# Nanobody mutations against an Enterococcus HNH endonuclease

The target was an HNH endonuclease from Enterococcus, possibly a single domain of it: MPIDSFYKSKRWIKKKNAILRRYQYECQESKRYGIRVKAEMVHHIYPRKEYPELAFVDWNLLPLTHKKHNMFHDRENDEIIGEGLYWQRKRQKEFERWKKDRESPPPFEI

The starting nanobody, numbered sequentially like the target, was: QVQLVESGGGLVQVGGSLRLSCVVSGSISNIQVIGWYRQAPGKRREMVADIYLFGTTEYAGSVKGRFTISRDNAKKTSYLQMNNVKPEDTGVYYCRLLLRPYYWGQGTQVTVSS

Predicted structure:
Amino acid sequence: MPIDSFYKSKRWIKKKNAILRRYQYECQESKRYGIRVKAEMVHHIYPRKEYPELAFVDWNLLPLTHKKHNMFHDRENDEIIGEGLYWQRKRQKEFERWKKDRESPPPFEI
Amino acid sequence: QVQLVESGGGLVQVGGSLRLSCVVSGSISNIQVIGWYRQAPGKRREMVADIYLFGTTEYAGSVKGRFTISRDNAKKTSYLQMNNVKPEDTGVYYCRLLLRPYYWGQGTQVTVSS
């Protein structure tokens, strides 16, 4: 079974480690509730597959435990739920600024 | 598989009103931005309005004060209310999603007559 090679790339591993270090290796969702827990991964607040241009952008990257990350997703409906939406709202101004700085996509492309 | 279907176009008199709808269907993450664009014959497709998941809106200067974009997130639908229409508003209106891959609808024709 093929595995998504993005998460094995040297560029991503370097960025992930830098983000983890920046946040003292702490799960940021647990930290909101005063709980210090070691982060296990880095979550894309705005999903990478839909927003590849944001894949390496610092404000879009969030250290989490796997447990917290799983709670952000509804796999049956392919949606961000719960506290995943809280983080999207928290980064809304950055997302809107990023979108405003872009050209419109060309007409009729794919 | 994501599809967008625009509807509500037609003939409208100068100064009149028309409401367009864009229904998004298929398996997709939360839709962060839904936009409306238009293209008049012989002109480039231009932005009309965008609406973000959390309610922020943006408008082209040519439609500010006359058009209102809205969305119903439960129905995955965006609406474009066109008031006080002008001949310059004639064209094919498209909705789109700002995400990869790019998704466009087939368009709905709006014709403003004197």

Every structure, gain, loss and neutral effect below was computed rather than measured.

## 1. F54H and L98Q

Should F54H and L98Q be made together, recognition of the target was predicted to deteriorate sharply. In the parent sequence, Phe54 in CDR2 lay against the target's helical Gln88, Arg89 and Gln92, while Leu98 in CDR3 rested on its Lys99. The variant could not be placed reliably. Both replacements were more polar and may have weakened this packing, but their effects could not be separated.

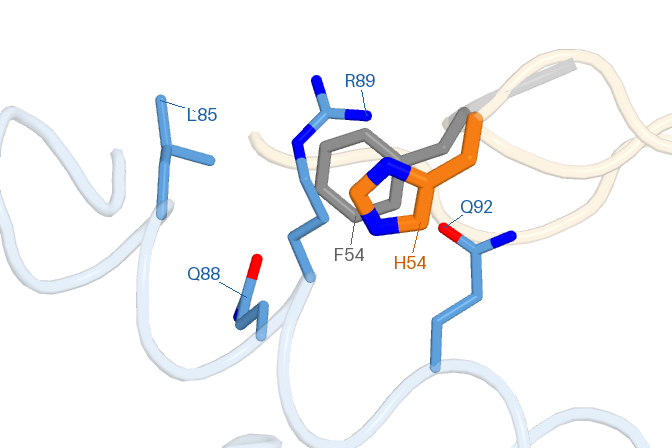
F54H overlaid on the parent's pose near Leu85, Gln88, Arg89 and Gln92, with the old side chain gray, the new one orange and target residues blue. Dashes in these pictures mark polar contacts in a single prediction; the text follows the consensus of the predictions, so the two can differ.

## 2. E58F

Upon E58F, the modelled complex formed less readily. Glu58 in CDR2 had made salt bridges to the target's Lys99 and Lys100, whereas phenylalanine only grazed its Glu96. A bulky ring apparently offered little to this charged patch.

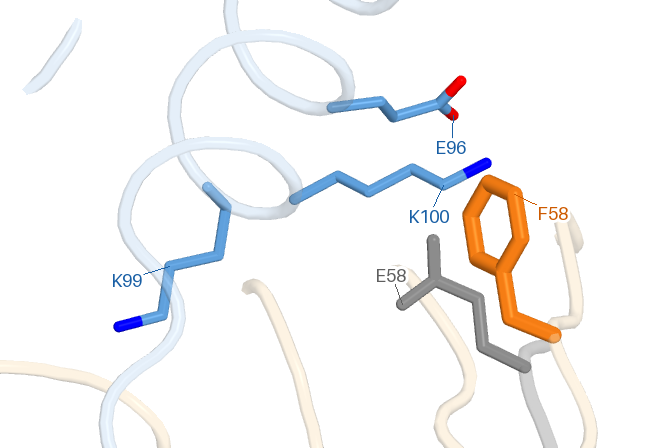
E58F beside the target's Glu96, Lys99 and Lys100.

## 3. F54L and L98I

The F54L/L98I variant's affinity was estimated to be far below that of the parent sequence. No dependable pose emerged, although both side chains remained hydrophobic. Greasiness alone therefore seemed insufficient: the flat ring at 54, leucine's shape at 98, or both may have mattered.

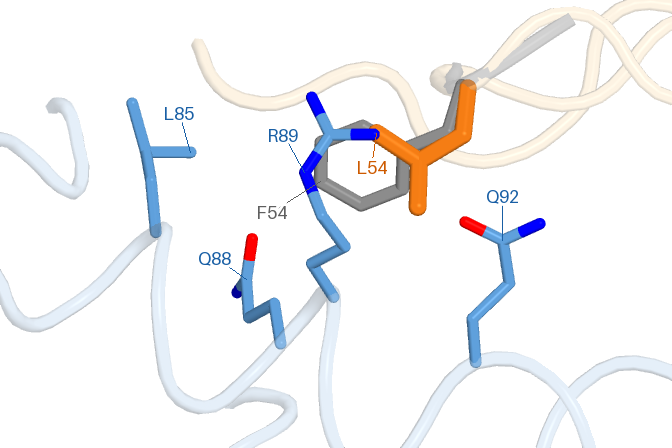
F54L overlaid on the parent's pose near the target's Gln88, Arg89 and Gln92.

## 4. S27Y and Y52E

With S27Y and Y52E, recognition was predicted to deteriorate severely, and the binding geometry became uncertain. Ser27 in CDR1 had no stable contact, but Tyr52 in CDR2 had covered the target's Phe95, Glu96 and Lys99. Trading that ring for a negative charge near Glu96 was a plausible cause, though S27Y could have contributed.

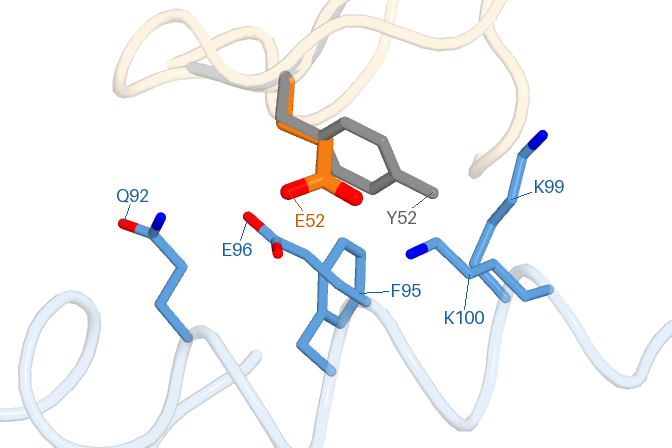
Y52E overlaid on the parent's pose near the target's Phe95, Glu96 and Lys99.

## 5. Y52K

Upon Y52K, the complex formed far less readily in the model, with no trustworthy pose. This single mutation showed that the binder's Tyr52 mattered in itself. Lysine might have paired with the target's Glu96, but presumably could not replace a ring spanning Phe95 and the hydrocarbon stems of neighboring side chains.

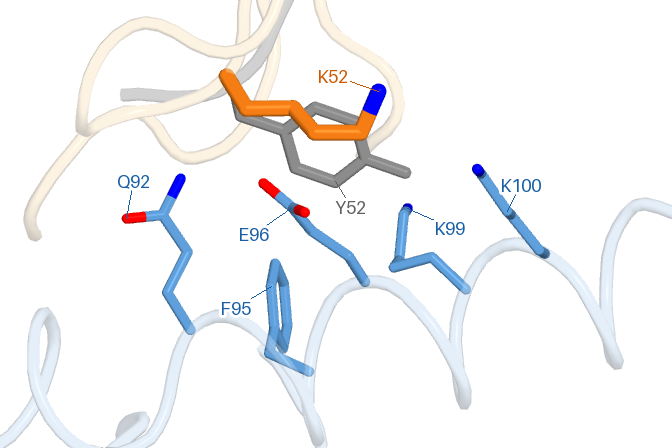
Y52K beside the target's Phe95, Glu96 and Lys99.

## 6. S29K and E58L

The S29K/E58L variant's estimated affinity was lower than that of the parent sequence. In CDR1, Ser29 had skimmed the target's Glu50 and Asp78, and lysine packed against Glu79 instead. Leu58 gave up both salt bridges and found no lasting partner. The pose also shifted, and neither mutation could be blamed alone.

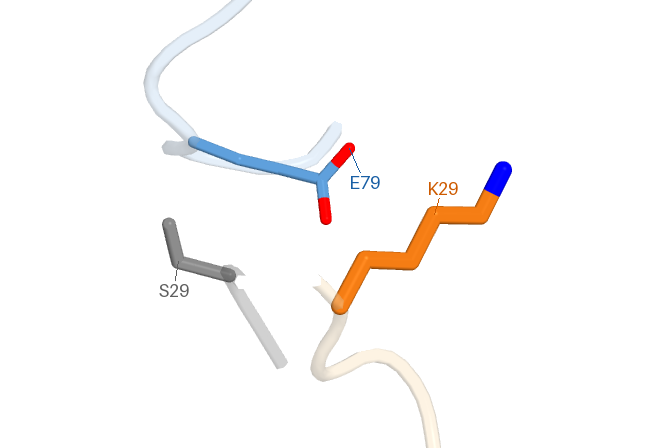
S29K near the target's Glu79, with the old binder overlaid on the new pose.

## 7. Q32P and L98F

With Q32P and L98F, recognition was predicted to improve, and this variant became the parent sequence. Pro32 in CDR1 lost glutamine's hydrogen bond to the target's Gln88 but stayed against its Tyr46, Tyr51 and Phe95, an aromatic cluster well suited to a compact nonpolar ring.

Phe98 kept the contact with the target's Lys99, reached its Trp98 and added a backbone hydrogen bond to its Tyr51. The binder's Phe54 also gained a backbone hydrogen bond to the target's Gln92. A stiffer CDR1, fuller CDR3 packing or both could have explained the gain.

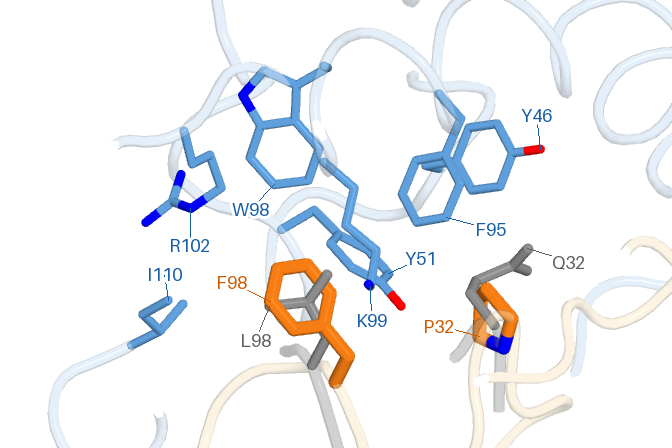
Q32P and L98F among the target's Tyr46, Tyr51, Phe95, Trp98 and Lys99.

## 8. I31L

Upon I31L, the modelled complex formed about as readily as before. Neither side chain at this CDR1 position consistently touched the target, which probably explained the tolerance. The binder's Ser29 gained a backbone hydrogen bond to the target's Glu50 without evident benefit, and the mutation was not kept.

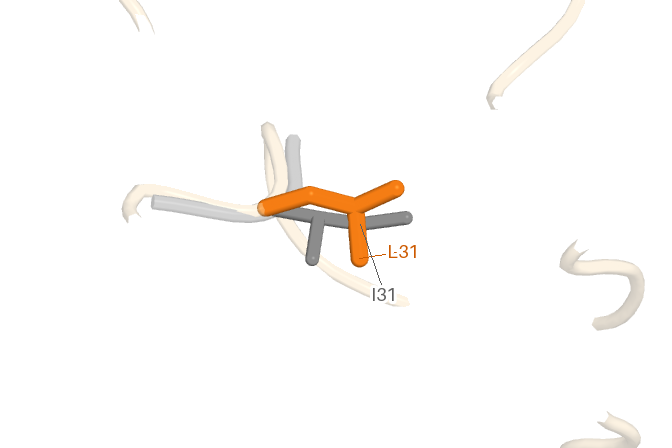
I31L, with no target residue close enough to be drawn.

## 9. E58N

The E58N variant's affinity was estimated to exceed that of the parent sequence, which it replaced. Asparagine surrendered the salt bridges to the target's Lys99 and Lys100 and merely brushed Lys100. The target's Gln92 gained packing from the binder's Tyr52 but lost a hydrogen bond from Thr56. These contacts did not clearly explain the gain, but the salt bridges were evidently dispensable.

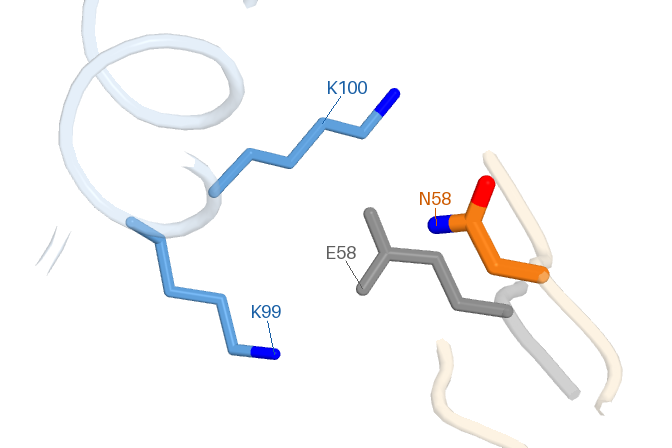
E58N beside the target's Lys99 and Lys100.

## 10. F54Q and G55P

With F54Q and G55P in CDR2, recognition was predicted to deteriorate. Phe54 had spanned the target's Leu85, Gln88, Arg89 and Gln92. Glutamine packed only on Arg89, though the backbone hydrogen bond to Gln92 survived. Pro55 lost glycine's faint contact with Gln92 and may have strained the loop. New contacts from the binder's Ser29 to the target's Glu50 and Ile80 did not compensate.

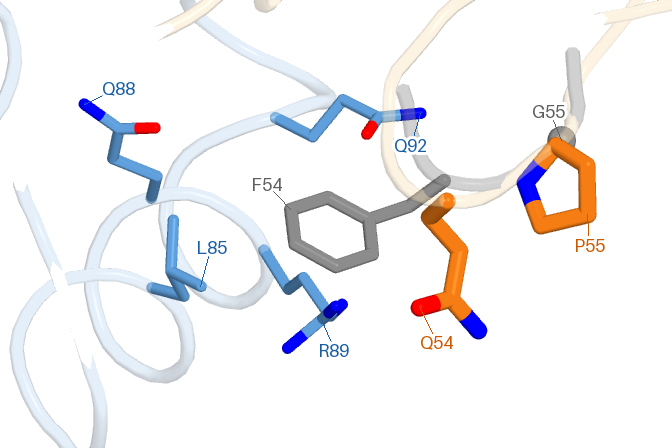
F54Q and G55P beside the target's Leu85, Gln88, Arg89 and Gln92.

## 11. P32R

Upon P32R, the predicted complex formed less readily. Arginine retained packing on the target's Tyr46 and Tyr51, and added Pro47, a salt bridge to Glu50 and a hydrogen bond to Gln88, but lost Phe95. The target's Gln92 regained its bond to the binder's Thr56 while losing Tyr52 packing and the Phe54 backbone bond. The framework's Lys76 also lost a salt bridge to the target's Glu79. The long side chain seemed to buy polar contacts at the expense of the surrounding fit.

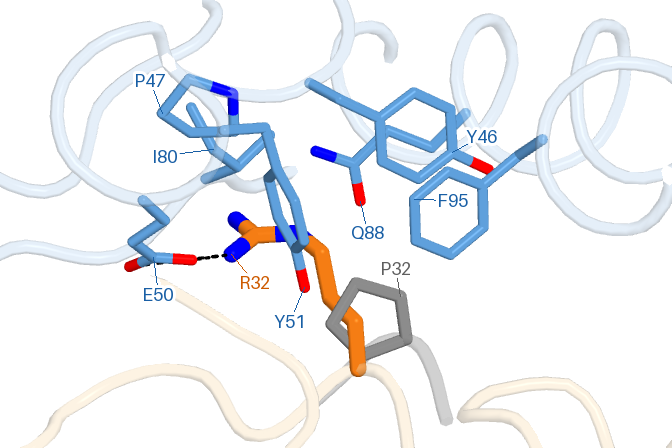
P32R among the target's Tyr46, Pro47, Glu50, Tyr51, Gln88 and Phe95.

## 12. Y52R and F98L

The Y52R/F98L variant's estimated affinity fell far below that of the parent sequence, and no credible pose remained. Both rings flanking the target's Lys99 had been removed. Leu98 had supported a pose in the starting design, so suspicion fell more on Arg52, although this pair did not isolate it.

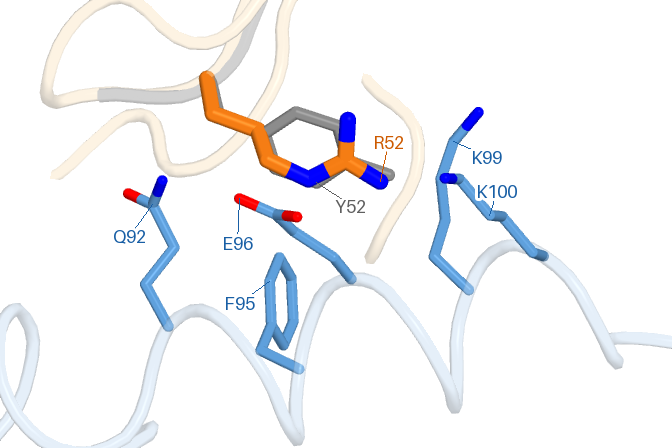
Y52R overlaid on the parent's pose near the target's Gln92, Phe95, Glu96 and Lys99.

## 13. N30Y

With N30Y, recognition was predicted to deteriorate greatly. Asn30 in CDR1 had hydrogen-bonded to the backbone of the target's Ile80. Tyrosine lost that bond, instead packing on Pro47, Ile80 and Gln88 and hydrogen-bonding to Gln88.

The binder's Ser29 and Thr56 gained hydrogen bonds, but its Pro32 left the target's Tyr46, and both the Phe54 backbone bond and the Lys76 salt bridge disappeared. The ring probably demanded too much room where a small amide had fitted.

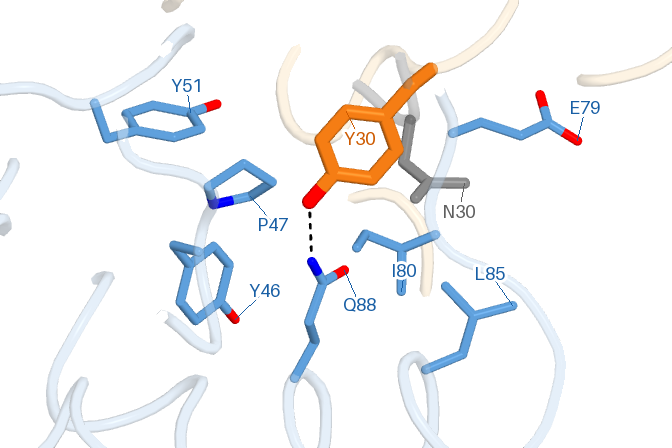
N30Y among the target's Tyr46, Pro47, Ile80 and Gln88.

## 14. N58V

Upon N58V, the modelled complex formed about as readily, and the parent sequence was retained. Valine lost asparagine's glancing contact with the target's Lys100 and made no other, suggesting that this position needed neither that contact nor a polar group.

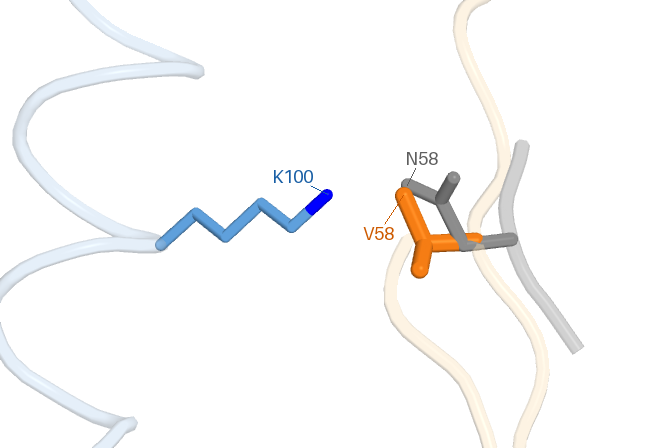
N58V near the target's Lys100.

## 15. S29G

The S29G variant's affinity was estimated to be close to that of the parent sequence, and it was not carried forward. Ser29 had only skimmed the target's Pro47, Glu50 and Asp78 to Ile80, and glycine still grazed Asp78 and Glu79. The binder's Thr56 regained its bond to the target's Gln92, while Lys76 lost its salt bridge. The serine side chain appeared to contribute little.

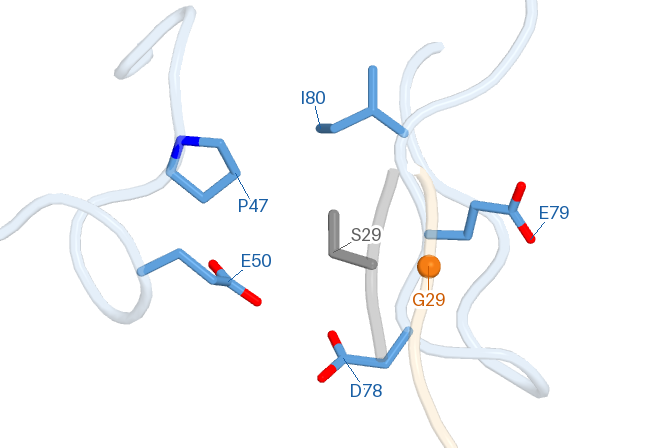
S29G near the target's Pro47, Glu50, Asp78, Glu79 and Ile80.

## 16. N58S

With N58S, recognition was predicted to deteriorate. Serine made no persistent contact, and the binder's Tyr52 stopped packing on the target's Lys99, although Thr56 recovered its bond to Gln92. Since valine had also lacked contacts without penalty, position 58 may have acted indirectly, with medium-sized side chains best supporting Tyr52.

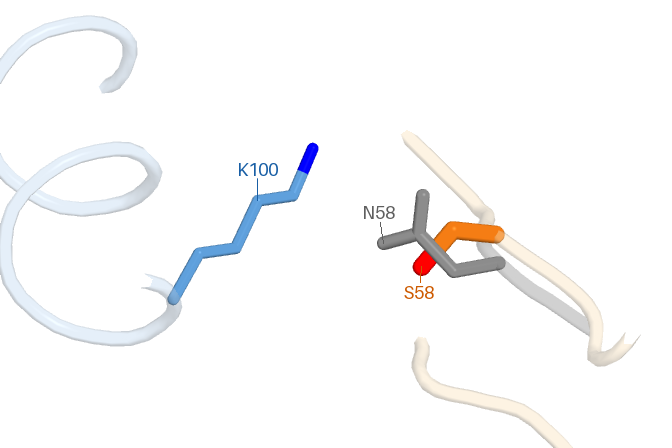
N58S near the target's Lys100.

## 17. Y52G

Upon Y52G, the predicted complex formed far less readily and had no reliable pose. Glycine removed the side chain that had covered the target's Gln92, Phe95, Glu96 and Lys99. Because it introduced no charge, lost packing, perhaps with added loop flexibility, was the likeliest explanation.

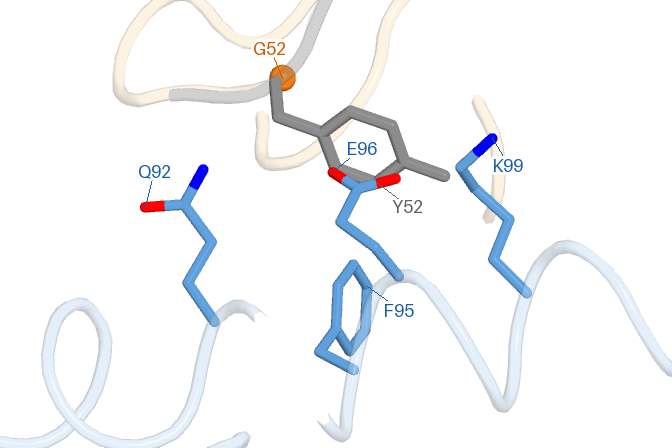
Y52G beside the target's Gln92, Phe95, Glu96 and Lys99.

## The resulting design and what the target favored

The best design, variant 9, carried Q32P, E58N and L98F: QVQLVESGGGLVQVGGSLRLSCVVSGSISNIPVIGWYRQAPGKRREMVADIYLFGTTNYAGSVKGRFTISRDNAKKTSYLQMNNVKPEDTGVYYCRLFLRPYYWGQGTQVTVSS

It was predicted to bind far better than the starting nanobody, with moderate confidence in the interface.

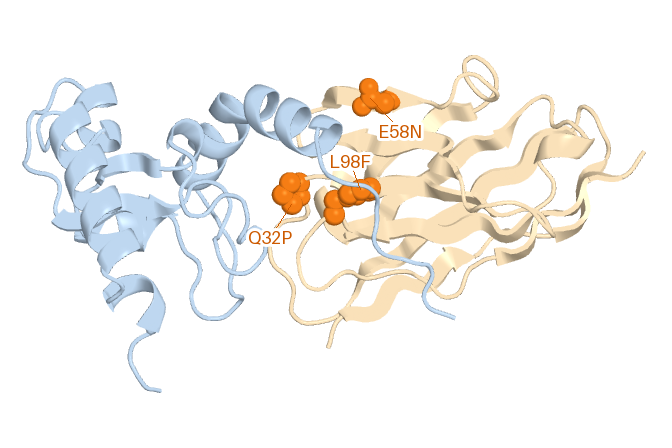
The final complex, with the target pale blue, the binder pale orange and the mutated side chains as orange spheres.

The predictions favored aromatic rings against the target's helical surface: the binder's Tyr52 over Gln92, Phe95, Glu96 and Lys99, and its Phe54 over Leu85, Gln88, Arg89 and Gln92. Every variant replacing either fared worse, though position 54 was never changed alone. They also favored compact Pro32 in the target's aromatic cluster together with Phe98 against its Lys99, and small, polar Asn30 at the backbone of its Ile80.

Position 58 did best with a medium-sized neutral residue, asparagine or valine, while positions 29 and 31 tolerated modest changes. The binder's Asp50 and Arg100 formed salt bridges with the target's Lys99 and Glu53, respectively, and its Leu99 packed on the target's Glu50 and Tyr51, but these positions went untested.

The predictions argued against charge or glycine at binder position 52, a bulky ring at 30 or 58, and arginine at 32. Added contacts did not pay when the existing fit was disturbed.